Designing an antibody Fv against pyrroloquinoline quinone biosynthesis protein D

The target was pyrroloquinoline quinone biosynthesis protein D from Methylacidiphilum.

Target sequence: MPSTSITSWVYVYQDLIMHSEKIPELSAKAKLKFDEARGKPVLLFPEGLLFLNQTAYRILLLCDGRRTLSEIITELAKDFSADRVAMENDVWEFLLALHEKGLVQFH

Starting Fv, numbered sequentially along each chain (H: heavy, L: light; unprefixed residues belong to the target): VH: EVQLVESGGGLVQPGGSLRLSCAASGLLGLFPPQRWVRQAPGKGLEWVSLIDIFGDTKYADSVKGRFIISRHNSKNILYLQMNSLRAEDTAVYFCARERRGRRLDVWGQGTAVTVSA VL: DIQLTQSPSFLSASVGDRVTITCRASQGISSALAWYQQKPGRAPKLLIYAASSLQSGVPSRFSGSGSGTVFTLTISSLQPEDFATYYCQQGYSSSITFGQGTKLEIK

A model of the two together, with the target as the first chain:
Amino acid sequence: MPSTSITSWVYVYQDLIMHSEKIPELSAKAKLKFDEARGKPVLLFPEGLLFLNQTAYRILLLCDGRRTLSEIITELAKDFSADRVAMENDVWEFLLALHEKGLVQFH
Amino acid sequence: EVQLVESGGGLVQPGGSLRLSCAASGLLGLFPPQRWVRQAPGKGLEWVSLIDIFGDTKYADSVKGRFIISRHNSKNILYLQMNSLRAEDTAVYFCARERRGRRLDVWGQGTAVTVSA
Amino acid sequence: DIQLTQSPSFLSASVGDRVTITCRASQGISSALAWYQQKPGRAPKLLIYAASSLQSGVPSRFSGSGSGTVFTLTISSLQPEDFATYYCQQGYSSSITFGQGTKLEIK
């Protein structure tokens, strides 16, 4: 079908339960940049850019192709007093959104 | 926990303008506020506008050309610039966080807008 | 736009009753349906998403079912705090829409 189908959305929901061992890596075409003058992180890619908050920026710095999602969450838990399961679900859904744009790969 | 707080509502004459703000707070903030939804007195919920996490925007037909949604991503503040206001825009305006499947899992408490002469 | 029609519009029930609310979509939306509870003067609260998935922190007496065009919300044993207005919402389109609401009143 020519549009984002409801089947696509169902697959995305199912992927949320199988994620702790995935190894995210920022796509080679994407570049993290921190504008020190404005204090504003950004993800640049050939088709455009995404403005990030500091949490998203830190997560993407950890998406180096060498850490599992579980290891990324452990690192984030050092600086955040949030429920680990909730944190993992949030980070996973964020990385999935970037993956659908071709900005993050999973190994 | 993530909290959303709207502000900027008030009484305004037809043809006037208001700017609503929605400040997000919370430890992770990965999913910023993305939607405005309004509720006229005694009525149901009506979606108004969307800016997704990638910055793409969409509007309900009833507000296209008059309302402008925007977001300051690093501060997690969602805005709605409302121009050429009409009596039928009178409502409580909620901001909401959208998750996958377009579910709205966190809502602000709303800010009231009254448009009358 | 995808129209959602809820039935009934008003429902009177007693504590302990089993309650069912129906939402009908004007076209197929697969499982892209959410249910919200709203009490007077308050923001809506998400109960169910993806037709049948229970939101974290929502009591298990709430359940959802359906796919395609017909969906139901069920409260298995009504509690005093469940008297509210209930809305369905489709997430199939980025132009999300809501049902007209079902007001659930104490008998």

All structures, gains, losses and ties described here are computational estimates, not measurements.

The first design, H:Asp56→Gly/H:Arg102→Ser, underperformed the starting Fv in silico. H:Asp56, in CDR-H2, had formed a salt bridge with Lys101 that glycine could not replace, while position H:102 in CDR-H3 made no lasting contact with either side chain. The Fv shifted, and although H:Arg97 gained a salt bridge to Asp90, H:Phe31 left Asp90 and Glu93, and H:Arg99 lost its bridge to Glu93. Neither mutation could be blamed individually, and the starting Fv remained the reference.

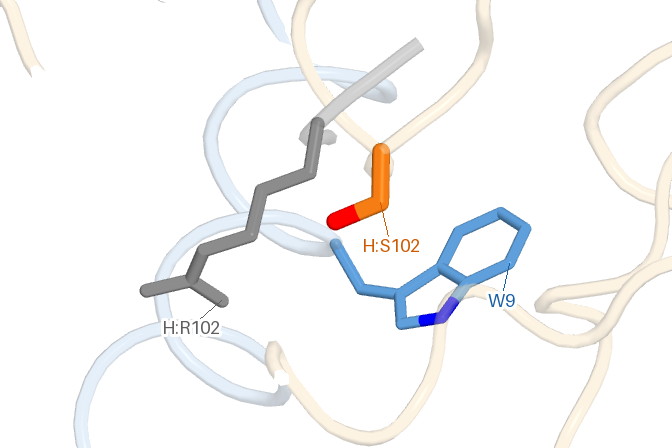
H:Arg102→Ser near Trp9, with the old side chain in gray, the new one in orange and target residues in blue. The close-ups each come from a single predicted structure, whose polar contacts are dashed; the text follows the consensus of the predictions, so the two can differ.

H:Arg100→Lys left predicted binding about the same. This CDR-H3 arginine had lain against Glu93 and Leu96 and paired with Glu100. Lysine retained the charge but only the Glu93 contact, while H:His72 picked up a hydrogen bond to Lys40. The Glu100 salt bridge therefore seemed dispensable, or its loss was offset. The reference was unchanged.

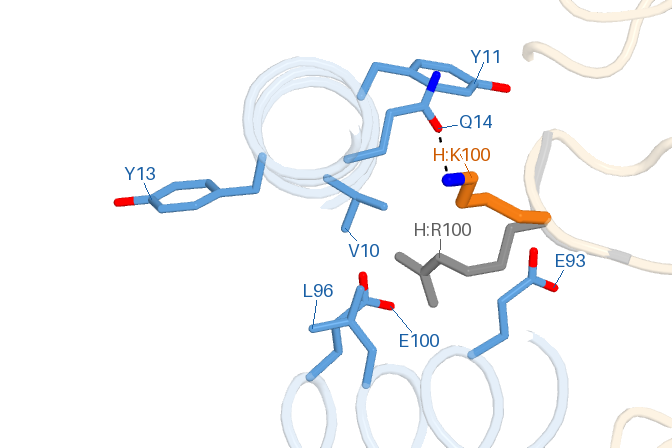
H:Arg100→Lys with Glu93, Leu96 and Glu100 among the surrounding target residues.

The pair H:Arg97→Leu/L:Ile29→Val ranked lower than the reference and was discarded. Neither position, in CDR-H3 and CDR-L1 respectively, engaged the target consistently before or after. Nevertheless, the Fv moved: H:Ile53 reached Ala97, but H:Leu27 left Ala82 and H:Phe31 left Asp90 and Glu93. An indirect effect on loop support was plausible, though the contacts did not establish a cause.

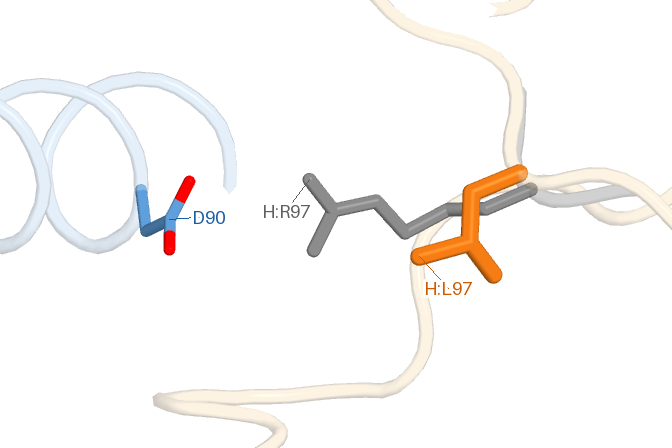
H:Arg97→Leu near Asp90.

With H:Pro32→Arg, the Fv was predicted to bind better. The CDR-H1 proline had no persistent contact, whereas arginine formed a salt bridge with Glu93 on an acidic stretch of target helix. The loop also resettled: H:Leu27 traded Ala82 for Met87 and a backbone hydrogen bond to Thr55, and H:Leu28 left Phe80 and Met87 while gaining a backbone hydrogen bond to Asn53. Both the added charge and release from proline's backbone constraint may have helped. This design became the reference.

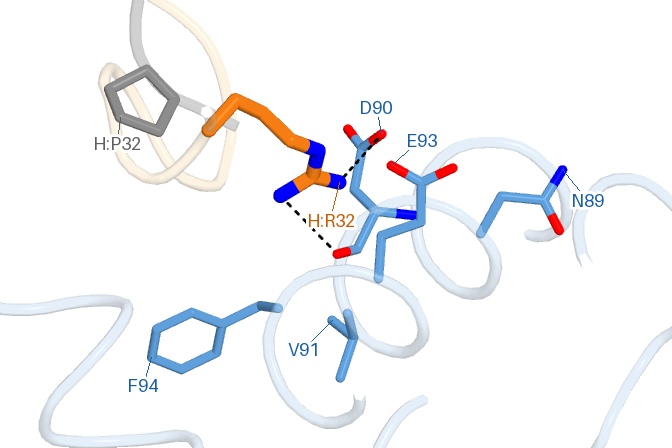
H:Pro32→Arg beside Asp90, Glu93 and Phe94, with the old binder laid onto the new pose.

H:Leu27→Val/H:Gly29→Leu was computed to be unfavorable and was not retained. H:Leu27 had rested against Phe80 and Met87. The shorter valine touched Phe80 and Thr55 but lost Met87 and the backbone hydrogen bond to Thr55. Leucine at H:29 found no stable partner where glycine had grazed Asn53, and H:Leu28 gained Val91 but lost its hydrogen bond to Asn53. Poorer backbone anchoring of CDR-H1 may have been responsible.

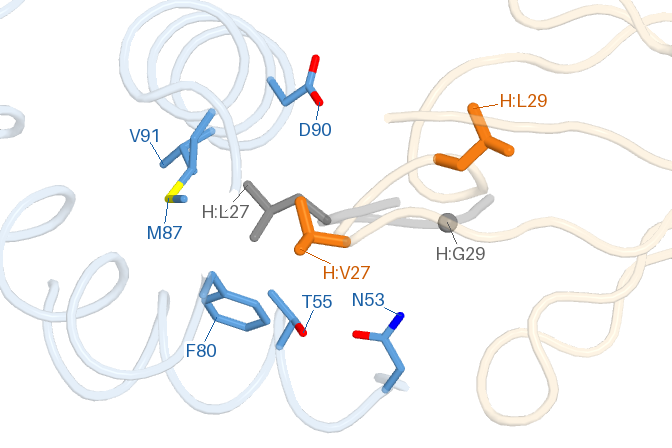
H:Leu27→Val/H:Gly29→Leu with Asn53, Thr55, Phe80 and Met87.

H:Arg103→Ile was neutral in silico, so the reference stood. This CDR-H3 arginine had paired with Glu93 in the starting Fv but no longer held the target, and isoleucine added no contact. H:Arg32 and H:Arg99 both lost their salt bridges to Glu93 without an evident penalty, a reason not to credit the earlier gain at H:32 to charge pairing alone.

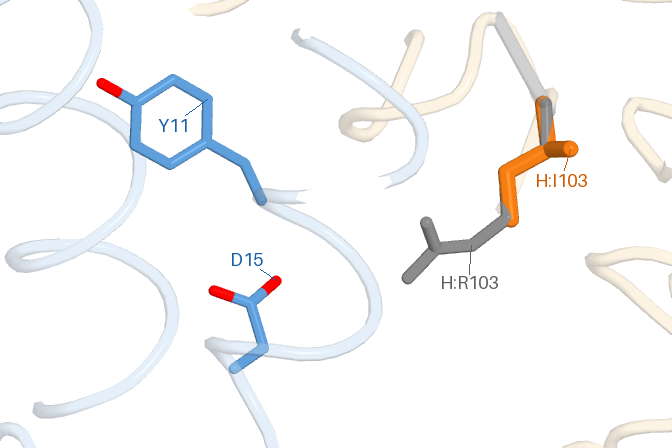
H:Arg103→Ile near Tyr11 and Asp15.

The light-chain mutation L:Ser30→Gly ranked level with the reference and was set aside. Neither residue at this CDR-L1 position made sustained contact, so removing the hydroxyl group apparently cost the interface nothing.

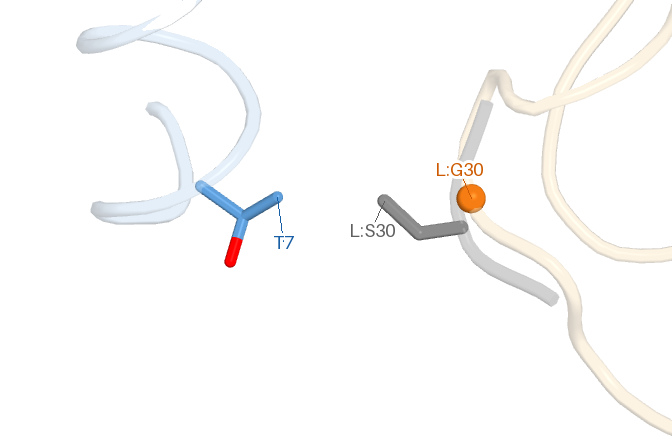
L:Ser30→Gly near Thr7.

H:Gly29→Leu/H:Phe31→Met outperformed the reference in silico and replaced it. Where glycine had only brushed Asn53, H:Leu29 made a backbone hydrogen bond to it. H:Phe31 had by now settled against Leu50, Leu52, Asn53, Ala56 and Phe94, and methionine kept all but Phe94. As the Fv shifted, H:Leu28 took up Thr55, Phe80 and Met87, and H:Leu27 gave up its hold on them. Flexible methionine may have let the loop seat differently, but the contributions could not be separated, and H:Gly29→Leu had also appeared in an unfavorable pair.

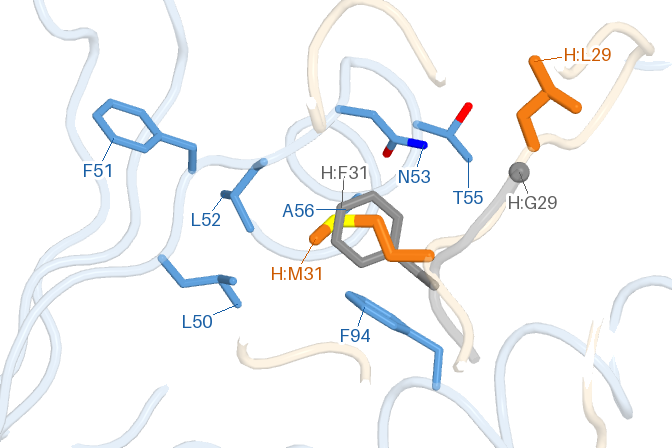
H:Gly29→Leu/H:Phe31→Met with Leu50, Leu52, Asn53, Ala56 and Phe94.

L:Ser53→Ala made no appreciable difference to predicted binding. This CDR-L2 position lay away from the target with either side chain, which probably explained the indifference. The mutation was not carried forward.

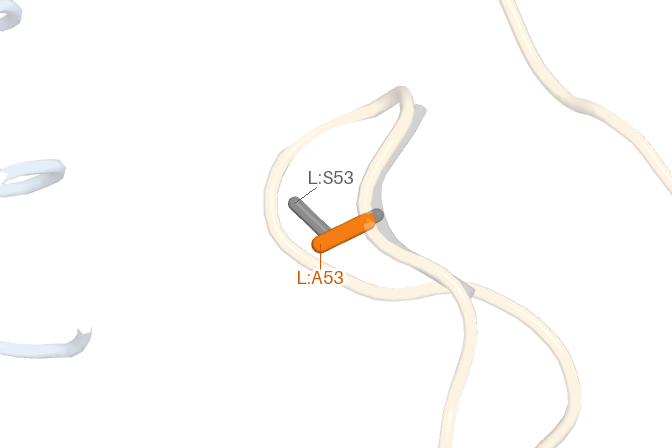
L:Ser53→Ala, with no target residue close enough to be drawn.

H:Met31→Asn made the Fv less likely to bind, by the model. Methionine had covered Leu50, Leu52, Asn53 and Ala56. Asparagine instead hydrogen-bonded to the backbone of Phe51 and Asn53 and touched Phe94. Nearby, H:Leu30 gained Ala56 and H:Arg32 lost its packing against Glu93. The new hydrogen bonds apparently did not repay the cost of placing an amide on a largely nonpolar patch, and methionine was kept.

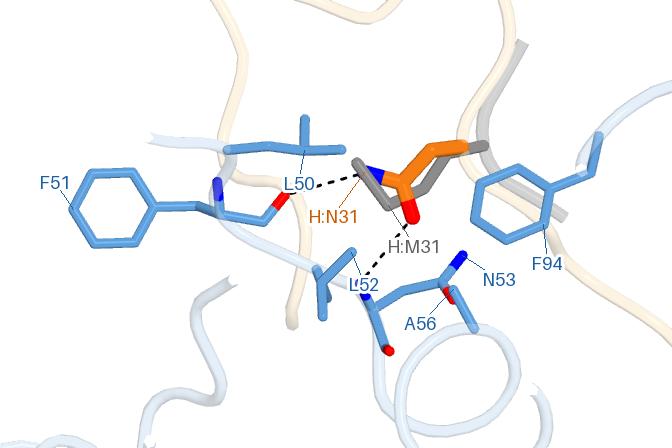
H:Met31→Asn with Leu50, Phe51, Leu52, Asn53, Ala56 and Phe94.

The design carrying H:Leu28→Phe ranked higher and became the reference. Leucine had contacted Thr55, Phe80 and Met87. Phenylalanine preserved these contacts and extended to Leu76, Asp90 and Val91, while H:Leu30 gained Ala56 and H:Ile53 gained Phe94. The broad aromatic ring probably filled a mostly hydrophobic recess that leucine had occupied only in part.

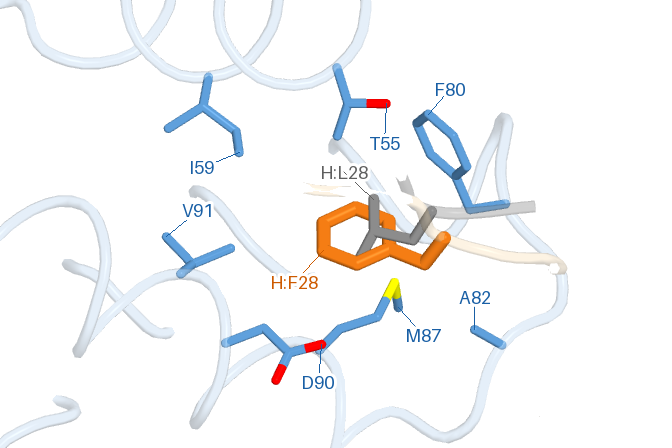
H:Leu28→Phe with Thr55, Phe80, Met87, Asp90 and Val91.

H:Leu29→Ser/H:Met31→Leu was predicted to bind worse and was dropped. Serine preserved the backbone hydrogen bonds that H:Leu29 now made to Asn53 and Thr55. Leucine at H:31 retained methionine's contacts with Leu52, Asn53, Ala56 and, in this reference, Phe94, but missed Leu50. H:Leu27 also lost Ala82. The branched side chain may have lacked methionine's reach, although an effect of serine on the loop could not be excluded.

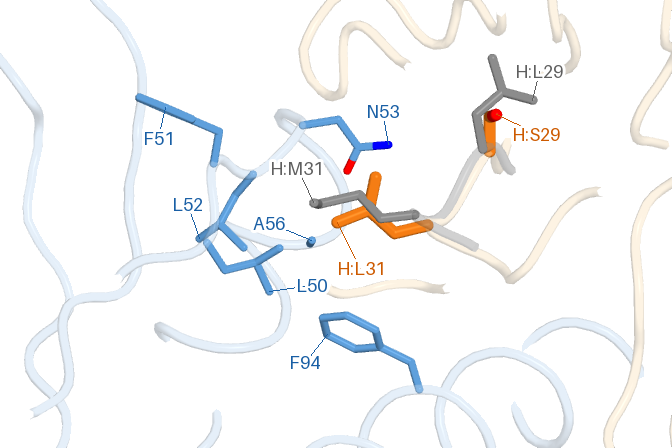
H:Leu29→Ser/H:Met31→Leu with Leu50, Leu52, Asn53, Ala56 and Phe94.

H:Leu30→Phe underperformed the reference by a wide margin in silico and was rejected. Leucine had nestled among Thr55, Ala56, Ile59, Asp90, Val91 and Phe94, between target helices. Phenylalanine lost all of these and merely skimmed Asn53. The Fv shifted, and H:Leu29 moved onto Thr55, Ala56 and Ile59 at the expense of its backbone hydrogen bonds, while H:Leu27 left Ala82. The pocket seemed too tight for a rigid ring, forcing the loop to rearrange.

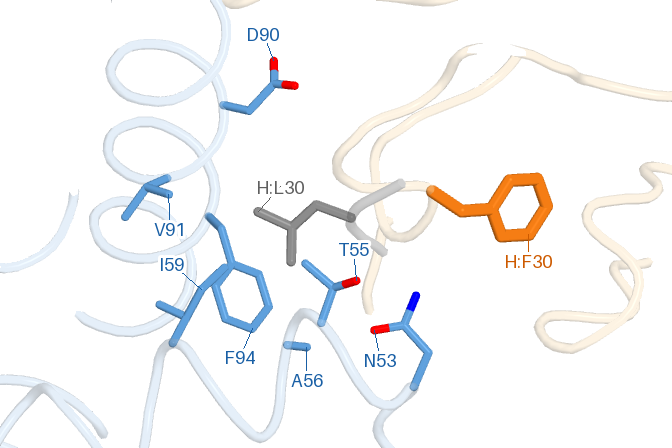
H:Leu30→Phe with Asn53, Thr55, Ala56, Ile59, Val91 and Phe94.

H:Phe28→Val ranked lower, and phenylalanine stayed. Valine still touched Phe80 and Met87 but gave up Thr55, Leu76, Asp90 and Val91, and H:Leu30 lost Ala56. Together with the earlier leucine comparison, this suggested that the recess needed a large side chain as well as a hydrophobic one.

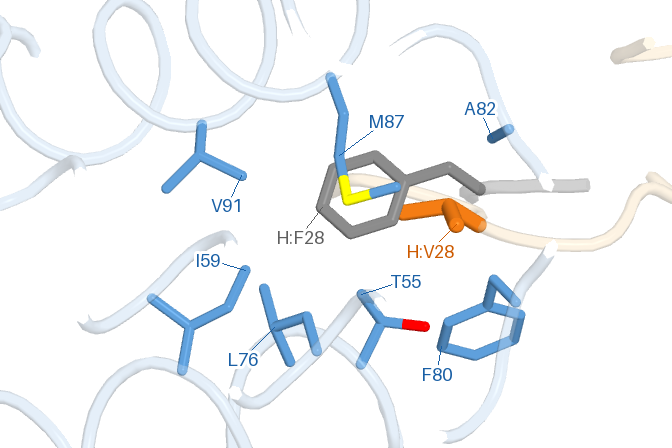
H:Phe28→Val with Thr55, Leu76, Phe80, Met87 and Val91.

For H:Asp56→Asn, the computed effect was negligible. The aspartate's original salt bridge to Lys101 had dwindled to a glancing contact, and asparagine made a similar one. Negative charge here appeared to matter little in this pose, and the reference was retained.

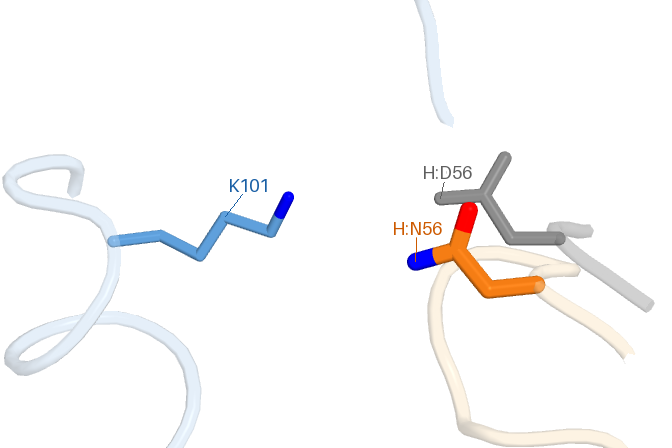
H:Asp56→Asn beside Lys101.

H:Arg103→His performed on a par with the reference in silico and was not adopted. Arginine had only marginal contact with Glu93, and histidine had no enduring partner. As with isoleucine, the result suggested that this position contributed little in these poses.

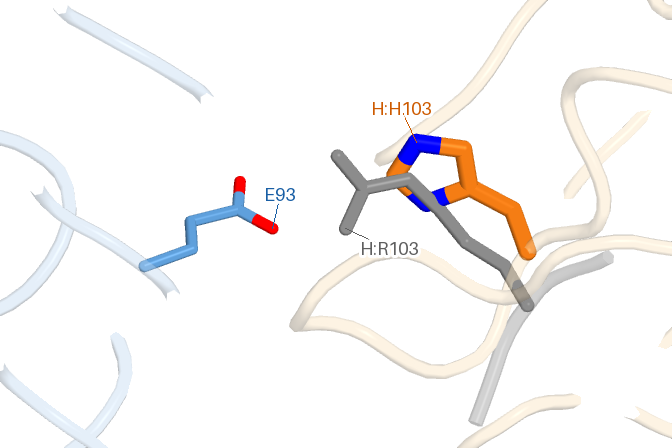
H:Arg103→His near Glu93.

The best design overall was thus H:Leu28→Phe/H:Gly29→Leu/H:Phe31→Met/H:Pro32→Arg, with every retained mutation in CDR-H1. It ranked far higher than the starting Fv, and its interface was modelled with confidence.

Final sequence: VH: EVQLVESGGGLVQPGGSLRLSCAASGLFLLMRPQRWVRQAPGKGLEWVSLIDIFGDTKYADSVKGRFIISRHNSKNILYLQMNSLRAEDTAVYFCARERRGRRLDVWGQGTAVTVSA VL: DIQLTQSPSFLSASVGDRVTITCRASQGISSALAWYQQKPGRAPKLLIYAASSLQSGVPSRFSGSGSGTVFTLTISSLQPEDFATYYCQQGYSSSITFGQGTKLEIK

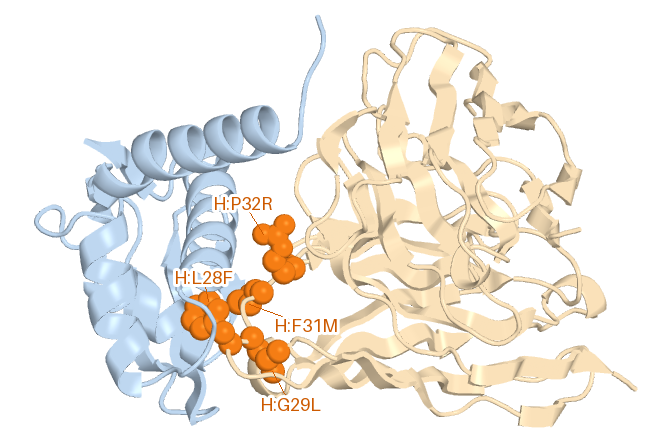
The whole final complex, with the target in pale blue, the binder in pale orange and side chains that differ from the start as orange spheres.

For this target, the predictions favored a CDR-H1 loop with hydrophobic side chains sized to each site: a large aromatic at H:28 against Leu76, Phe80, Met87 and Val91; leucine at H:30 among Ala56, Ile59, Val91 and Phe94; and a long, flexible nonpolar residue such as methionine at H:31 reaching Leu50 and Leu52. The backbone of H:Leu29 tied the loop to Asn53 and Thr55. Arginine was preferred to proline at H:32, where it joined H:Arg99 and H:Arg100 in facing the acidic Asp90, Glu93 and Glu100, although individual salt bridges appeared expendable. H:Ile53 and H:Phe54, never mutated, extended the nonpolar surface across Leu50, Phe94, Ala97 and Leu98.

The predictions argued against an aromatic ring at H:30 above all, and also against a small side chain at H:28 or a short polar one at H:31. Single mutations at peripheral or noncontacting positions, namely H:56, H:103, L:30 and L:53, offered no computed gain.